# A nanobody against a DUF6455 domain-containing protein

The target is a DUF6455 domain-containing protein from Paracoccaceae.

Target sequence: MIGYVEAPMAWGLTRGMARVLDVNLTDAVVDGWMSREELAELVDRCQACDRAGDCVPWLGKTARAEALPAFCKNKSALEALRAV

Starting nanobody, numbered sequentially rather than by an antibody scheme: QVQLQESGGGLVQAGGSLRLSCAASGNVDSIGLTGWYRQAPGKERELVASINIRDIIKYADSVKGRFTISRDNAKNTVYLQMNSLKPEDTAVYYCAARVVLESGGGYYRRRFATYWGQGTQVTVSS

A model of the two together, with the target as the first chain:
Amino acid sequence: MIGYVEAPMAWGLTRGMARVLDVNLTDAVVDGWMSREELAELVDRCQACDRAGDCVPWLGKTARAEALPAFCKNKSALEALRAV
Amino acid sequence: QVQLQESGGGLVQAGGSLRLSCAASGNVDSIGLTGWYRQAPGKERELVASINIRDIIKYADSVKGRFTISRDNAKNTVYLQMNSLKPEDTAVYYCAARVVLESGGGYYRRRFATYWGQGTQVTVSS
């Protein structure tokens, strides 16, 4: 299980991008809309991502959005979980 | 309240096709995400495909290229076209919808609920 302890920065950025889309990752896993393996993949992509310099400022100025920026490697996966 | 009714399951030979339908009724305007899940005996339930109100689609890797999800908004129905069926596709297929409930908190915390259909059996013989 990927936990917050293993990748705290990547988890924070992943959760932040989900929050902007009004997506709760824990609820999505509990309800079956995403597997634990898929969640780990999201976090792994953020861990390997070299775009934190674009991601962090965007998150700091964006409370909500209908779409993530094109630079985000998790854009498609997270937008697919939007239910609004 | 949302009610979901699946149809279209059955017995089919390997290589064949089936089309599943999921008709929604009740408060259908609250549906934001609809998906198909399947559960084979002894296995965990898995998401096969989903489509949201912005037409963003997701497929499980095991069905990409063979299955197609689509939505007919006039009929409040979501379809799963299953082509090139294999024995490993044998499972009970469930329709599920994630609906938005009214906000429950002061700072815009939306609440969601998932409603499930009864399931339809798909059996693929070799």

Every structure and binding effect described here is predicted by computation, not measured.

## The loops facing target Trp33 and the C-terminus

In our computational screen, p.Leu33Glu with p.Arg54Ile is predicted to weaken binding greatly. In the starting design, our incumbent, CDR1's Leu33 rests against target Trp33 and Leu81, while CDR2's Arg54 forms a salt bridge with target Glu66 and hydrogen-bonds to the target's Val84 backbone. The mutant cannot be placed reliably. Either a charge among nonpolar neighbors or the loss of an ion pair could explain this.

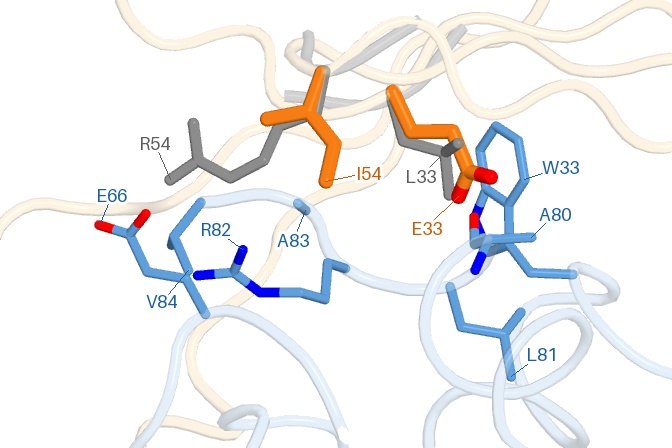
Replacements p.Leu33Glu and p.Arg54Ile on the incumbent's pose, with old side chains gray, new ones orange and target residues, including Trp33, Glu66 and Leu81, blue. In every panel, a dashed line is a polar contact in that particular model; the discussion ignores those that don't recur across predictions.

Relative to the incumbent, p.Arg54Gln with p.Phe112Leu seems to disfavor complex formation in the model. Binder Gln54 hydrogen-bonds to target Arg82 but gives up the Glu66 salt bridge. In CDR3, Phe112 covers target Ala83 and Val84, whereas the smaller leucine reaches only Ala83. Binder Arg110 also loses packing, and binder Thr114 loses its hydrogen bond to target Trp33.

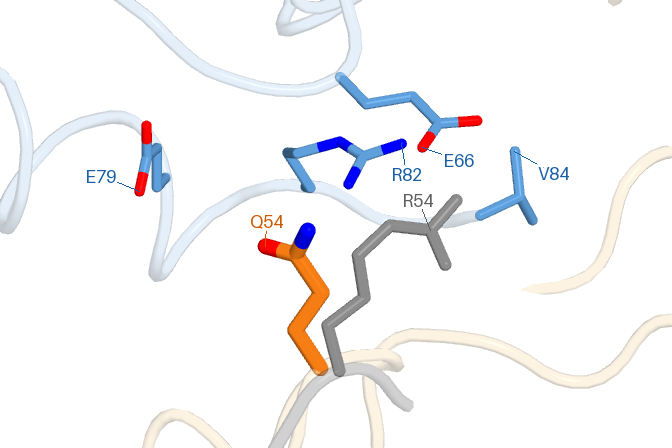
Replacement p.Arg54Gln with target Glu66, Arg82 and Val84.

Where p.Arg54Leu and p.Arg110Leu are made, predicted affinity falls steeply. Binder Arg54 and Arg110 pair with target Glu66 and Asp22, respectively, which leucine cannot do, and no dependable pose emerges. Each arginine also lies near a target arginine, but the attraction to the acids may outweigh that repulsion.

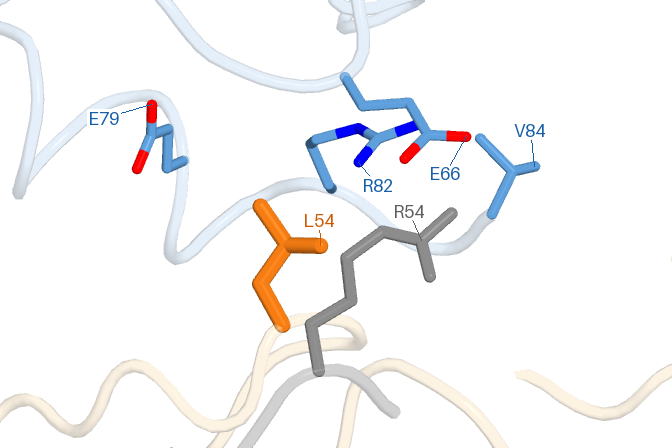
Replacement p.Arg54Leu on the incumbent's pose, with target Glu66, Arg82 and Val84.

In the screen, p.Gly32Ala with p.Arg109Pro is predicted to weaken binding. Binder Gly32 only grazes target Arg82 and Ala83, and binder Arg109 only grazes target Asp22 and Asn24, yet the mutant's pose is uncertain. Such faint contacts explain little. Removing a glycine or adding a proline restricts the backbone, so loop shape may be responsible.

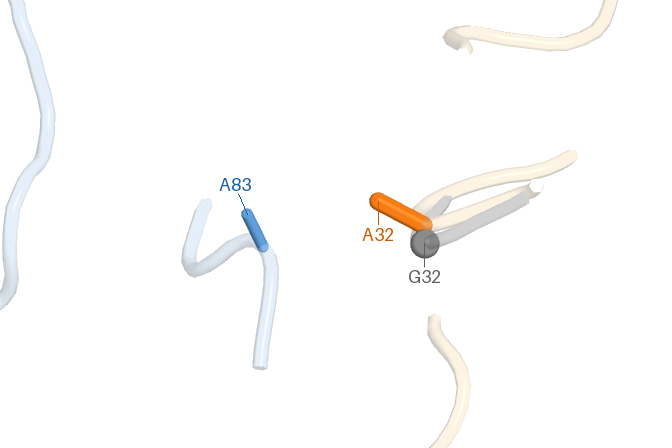
Replacement p.Gly32Ala beside target Ala83.

Compared with the incumbent, p.Leu33Ser with p.Phe112Ile seems to strongly disfavor the modelled complex. No trustworthy pose results. Serine offers little to cover target Trp33 and Leu81, and isoleucine lacks the flat ring that lies over target Ala83 and Val84, so both probably reduce nonpolar packing.

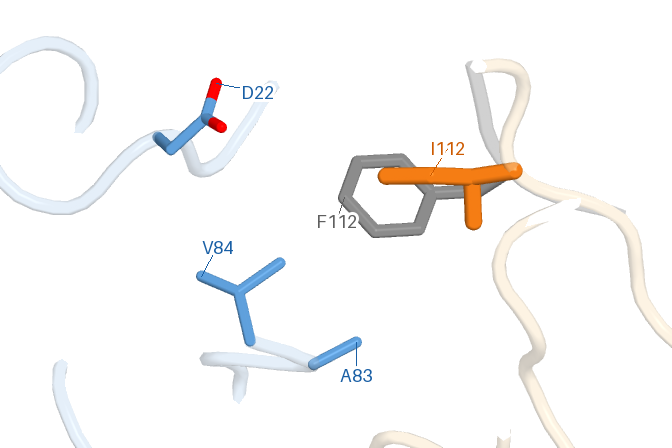
Replacement p.Phe112Ile on the incumbent's pose, with target Asp22, Ala83 and Val84.

## CDR3 and its CDR1 neighbor

Where p.Ala97Val and p.Tyr108Glu are made, predicted affinity climbs. Binder position 97 just brushes target Trp33 before and after. Binder Tyr108 has a hydrogen bond to target Arg64 through its backbone, while Glu108 only skims that residue. A negative charge may suit this neighborhood, but no salt bridge appears, and the contacts do not explain the gain. Both replacements pass into the new incumbent.

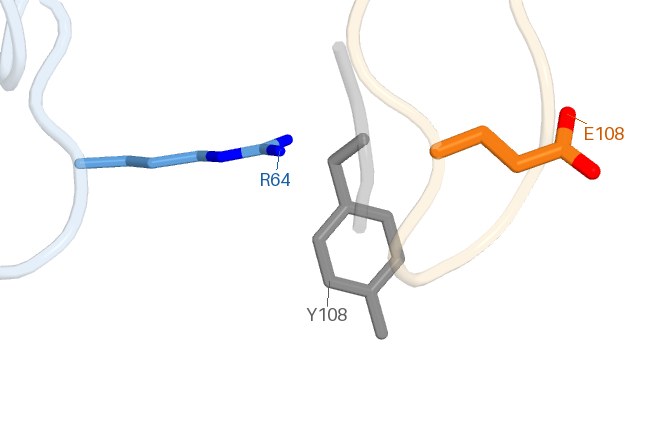
Replacement p.Tyr108Glu beside target Arg64.

In our screen, p.Leu33Phe with p.Val97Gln is predicted to weaken binding severely. Binder Leu33 now sits against target Trp33 and Ala83, where a rigid ring may not fit. Glutamine also puts a longer, polar side chain at binder position 97, on the fringe of target Trp33. The mutant has no reliable pose to distinguish these explanations.

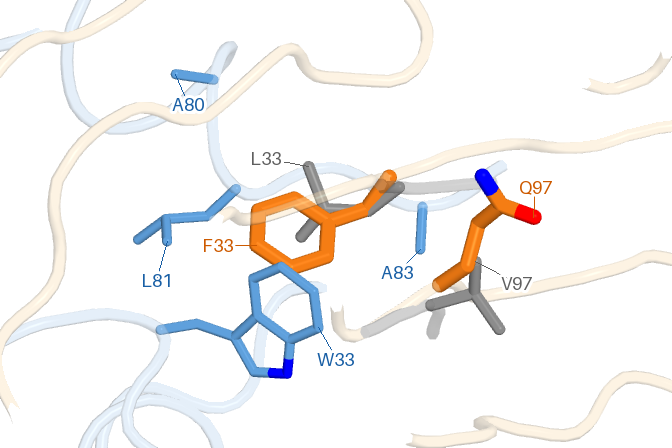
Replacements p.Leu33Phe and p.Val97Gln on the incumbent's pose, with target Trp33, Leu81 and Ala83.

## Nonpolar surfaces and close approaches

Relative to the incumbent, p.Leu33Trp with p.Ile56Asn seems to heavily disfavor the predicted complex. Tryptophan demands much more room than leucine beside target Trp33. In CDR2, asparagine replaces an isoleucine that lies against Glu79 and Ala80 of a target helix. Crowding, lost nonpolar contact or both could explain why the model settles on no pose.

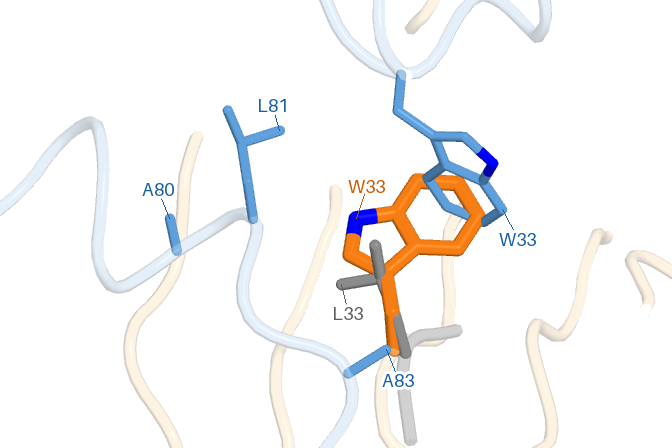
Replacement p.Leu33Trp on the incumbent's pose, with target Trp33, Ala80 and Ala83.

Where p.Ile53Arg and p.Ala96Leu are made, computed affinity drops sharply. Binder Ile53 contacts target Val84, and binder Ala96 contacts target Trp33. Both replacements are larger, one adds a charge, and the mutant cannot be positioned with confidence. Since alanine already reaches the tryptophan, leucine may simply be too big.

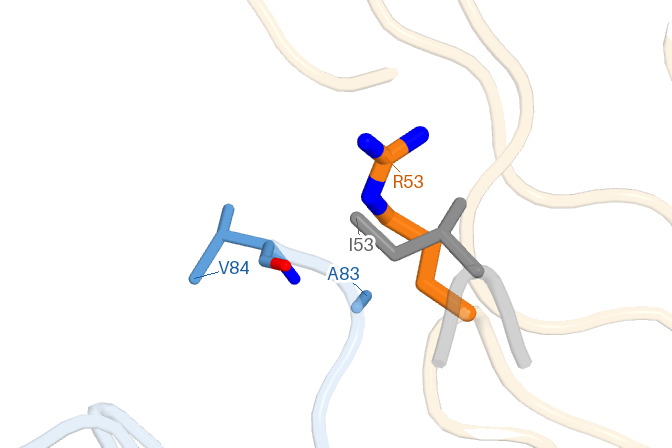
Replacement p.Ile53Arg on the incumbent's pose, with target Ala83 and Val84.

In the screen, p.Gly32Arg with p.Leu33Arg is predicted to weaken binding drastically. These adjacent CDR1 positions face target Arg82, Ala83 and Trp33, and no credible pose remains. Long, positive side chains probably suit this mostly nonpolar patch poorly, especially with a target arginine nearby.

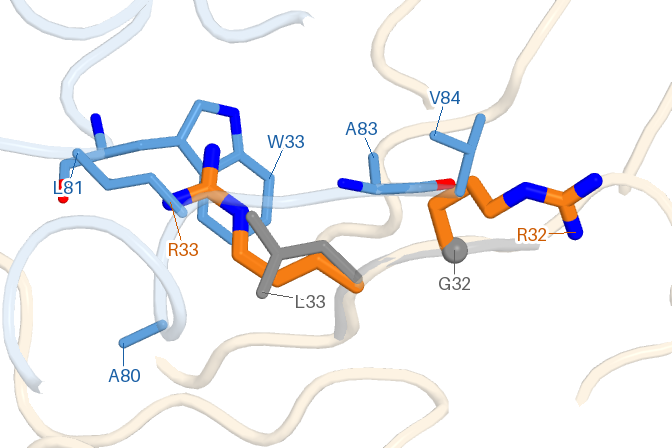
Replacements p.Gly32Arg and p.Leu33Arg on the incumbent's pose, with target Trp33, Leu81 and Ala83.

## Around target Asp31 and Asp22

Against the incumbent, p.Val97Ile with p.Arg98Ser seems to strongly disfavor complex formation in the model. Binder Arg98 forms a salt bridge with target Asp31 and leans on target Trp33 and Ala83. The mutant adopts a different pose, with Ser98 only brushing target Glu38 and Ile97 making no consistent contact. Arginine's charge and reach look like the greater loss, although neither replacement is tested alone.

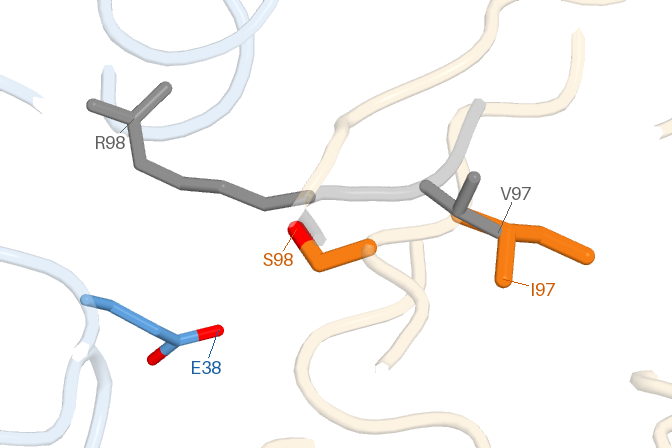
Replacements p.Val97Ile and p.Arg98Ser, with the old binder laid onto the new pose and target Glu38 drawn.

Where p.Ile53Leu and p.Thr114Val are made, modelled affinity falls a long way, and the pose becomes uncertain. Leucine keeps the nonpolar character of the binder residue facing target Val84. Valine resembles threonine in shape but lacks the hydroxyl, a likely cost because CDR3's Thr114 hydrogen-bonds to target Asp31 and Trp33.

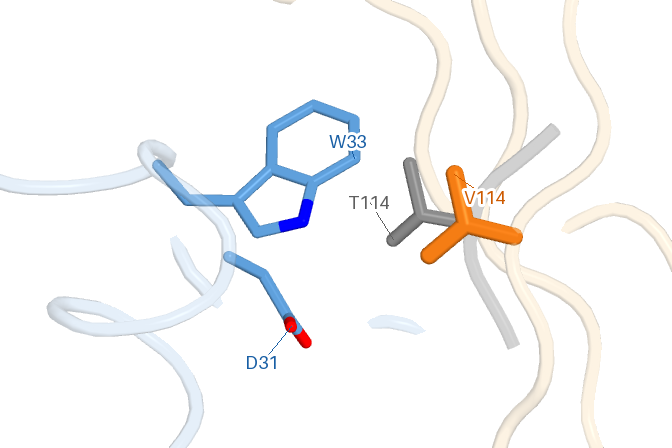
Replacement p.Thr114Val with target Asp31 and Trp33.

In our screen, p.Leu33Phe with p.Arg98Gly is predicted to weaken binding greatly. Both original residues touch target Trp33 and Ala83, and glycine also forfeits the salt bridge to target Asp31. No reliable pose is found. Each position has featured in an earlier setback, but always with a second replacement, so their shares remain unresolved.

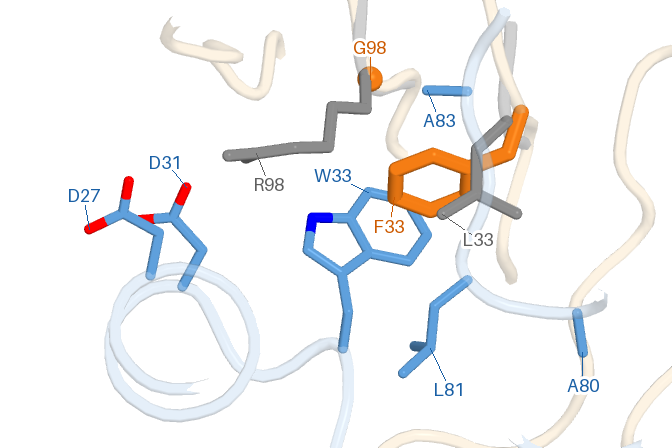
Replacements p.Leu33Phe and p.Arg98Gly on the incumbent's pose, with target Asp31, Trp33 and Ala83.

Relative to the incumbent, p.Gly32Val with p.Arg110Leu seems to sharply disfavor the computed complex. Valine adds a branched side chain where CDR1 passes target Arg82 and Ala83. Leucine might preserve binder Arg110's contact with target Val84, but cannot pair with target Asp22. Either change could account for the lack of a clear pose.

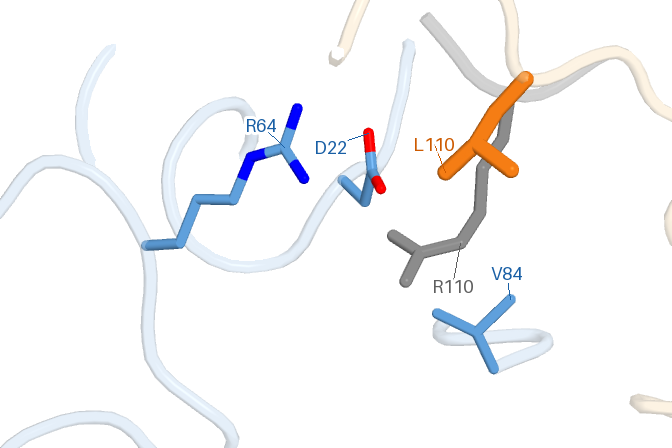
Replacement p.Arg110Leu on the incumbent's pose, with target Asp22, Arg64 and Val84.

## Around target Ala83 and Val84

Where p.Ile53Leu and p.Phe112Leu are made, predicted affinity is roughly preserved. The leucines only graze target Val84 and Ala83, respectively. Binder Arg98 trades contact with target Ala83 for a hydrogen bond to the target's Asp27 backbone, and binder Arg110 is no longer close to target Arg64, which may compensate. The incumbent stays. This tolerance casts suspicion on the leucines' earlier partners, p.Thr114Val and p.Arg54Gln, though the latter was tried in a different background.

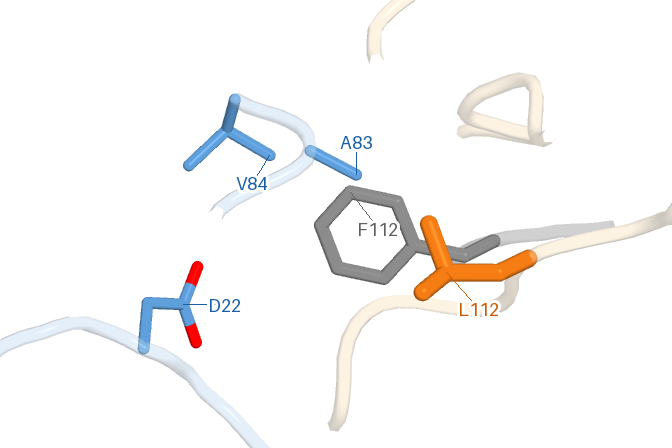
Replacement p.Phe112Leu with target Asp22, Ala83 and Val84.

In the screen, p.Val28Thr with p.Ile53Thr is predicted to strengthen binding. Position 28 in CDR1 makes no steady target contact in either form. Binder Thr53 exchanges isoleucine's packing on target Val84 for a hydrogen bond to that residue's backbone. A small polar group plausibly suits the exposed chain end, although an indirect effect of Thr28 remains possible. This mutant becomes the incumbent.

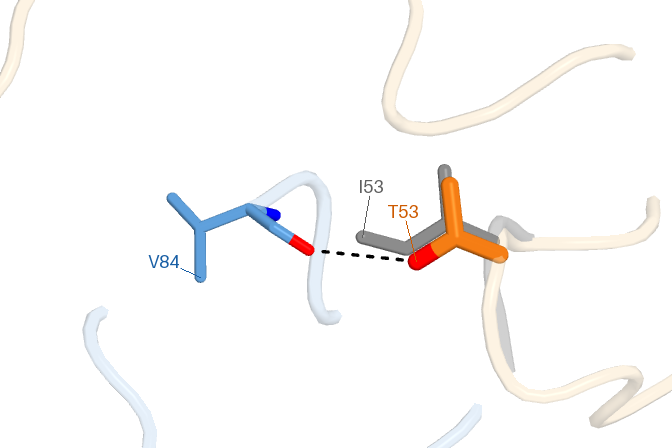
Replacement p.Ile53Thr beside target Val84.

Compared with this incumbent, p.Gly32Lys with p.Gly35Ser seems to strongly disfavor the predicted complex. Binder Gly32 skims target Arg82 and Ala83, and binder Gly35 skims target Trp33. The mutant has no convincing pose. A glycine with little contact may still matter, because it leaves room for a close approach or permits a particular backbone shape.

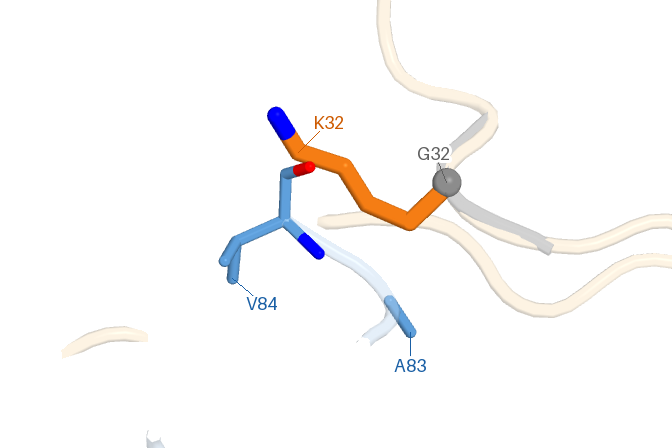
Replacement p.Gly32Lys on the incumbent's pose, with target Ala83 and Val84.

Where p.Ala96Gly and p.Phe112Tyr are made, computed affinity rises. Binder Tyr112 keeps the ring contact with target Ala83 and Val84, and now also packs against and hydrogen-bonds to target Asp22. Binder Gly96 touches target Trp33 more lightly than alanine does. Binder Tyr37 loses its contacts with target Gly32 and Trp33, while binder Ser50 meets that tryptophan and binder Thr114 engages target Asp31. The new hydroxyl is an appealing explanation, but this rearrangement may contribute too. Both replacements are kept.

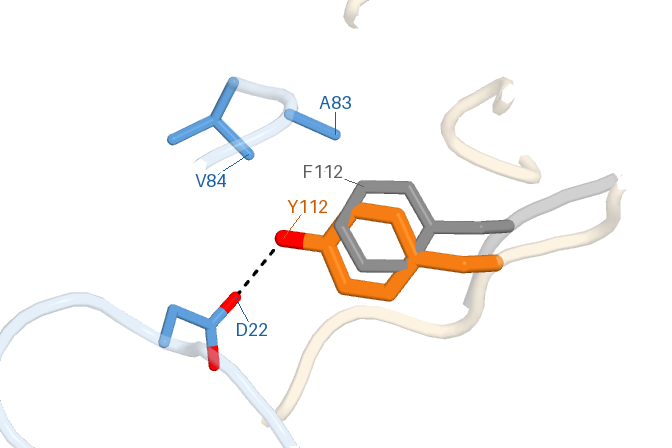
Replacement p.Phe112Tyr with target Asp22, Ala83 and Val84.

## The interface as a whole

The best design carries p.Val28Thr, p.Ile53Thr, p.Ala96Gly, p.Ala97Val, p.Tyr108Glu and p.Phe112Tyr. It is predicted to bind far better than the starting nanobody, and its interface is modelled with confidence.

Final sequence: QVQLQESGGGLVQAGGSLRLSCAASGNTDSIGLTGWYRQAPGKERELVASINTRDIIKYADSVKGRFTISRDNAKNTVYLQMNSLKPEDTAVYYCGVRVVLESGGGYERRRYATYWGQGTQVTVSS

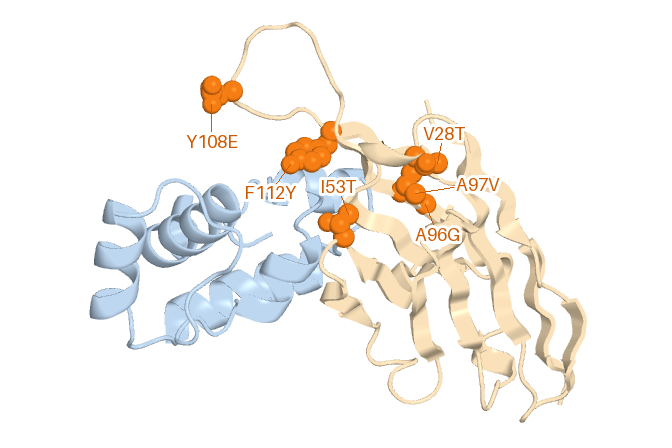
The final complex, with the target pale blue, the binder pale orange and side chains that differ from the start shown as orange spheres.

The predictions favor a binder that closely surrounds target Trp33, here with Leu33, Leu47, Ser50, Arg98, Thr114 and Trp116. Position 33 appears to need a medium-sized nonpolar side chain, and position 114 a hydroxyl that can bond to target Asp31 and Trp33. Around this center, they favor positive side chains facing the target's acids: binder Arg54 with Glu66, Lys58 with Glu38, Arg98 with Asp31 and Arg110 with Asp22.

At the target's C-terminus, the favored design uses binder Asn52 and Thr53 to hydrogen-bond to the backbone and Ile56 to cover the helix. Binder Tyr112 supplies a ring over target Ala83 and Val84 and a hydrogen bond to target Asp22.

Because replacements come in pairs, each single-position preference is an inference. With that limit, the predictions argue against enlarging binder Gly32 or Gly35, adding bulk at position 96, putting charged, small polar or aromatic residues at position 33, removing the hydroxyl at 114, or neutralizing the arginines that meet the target's acids.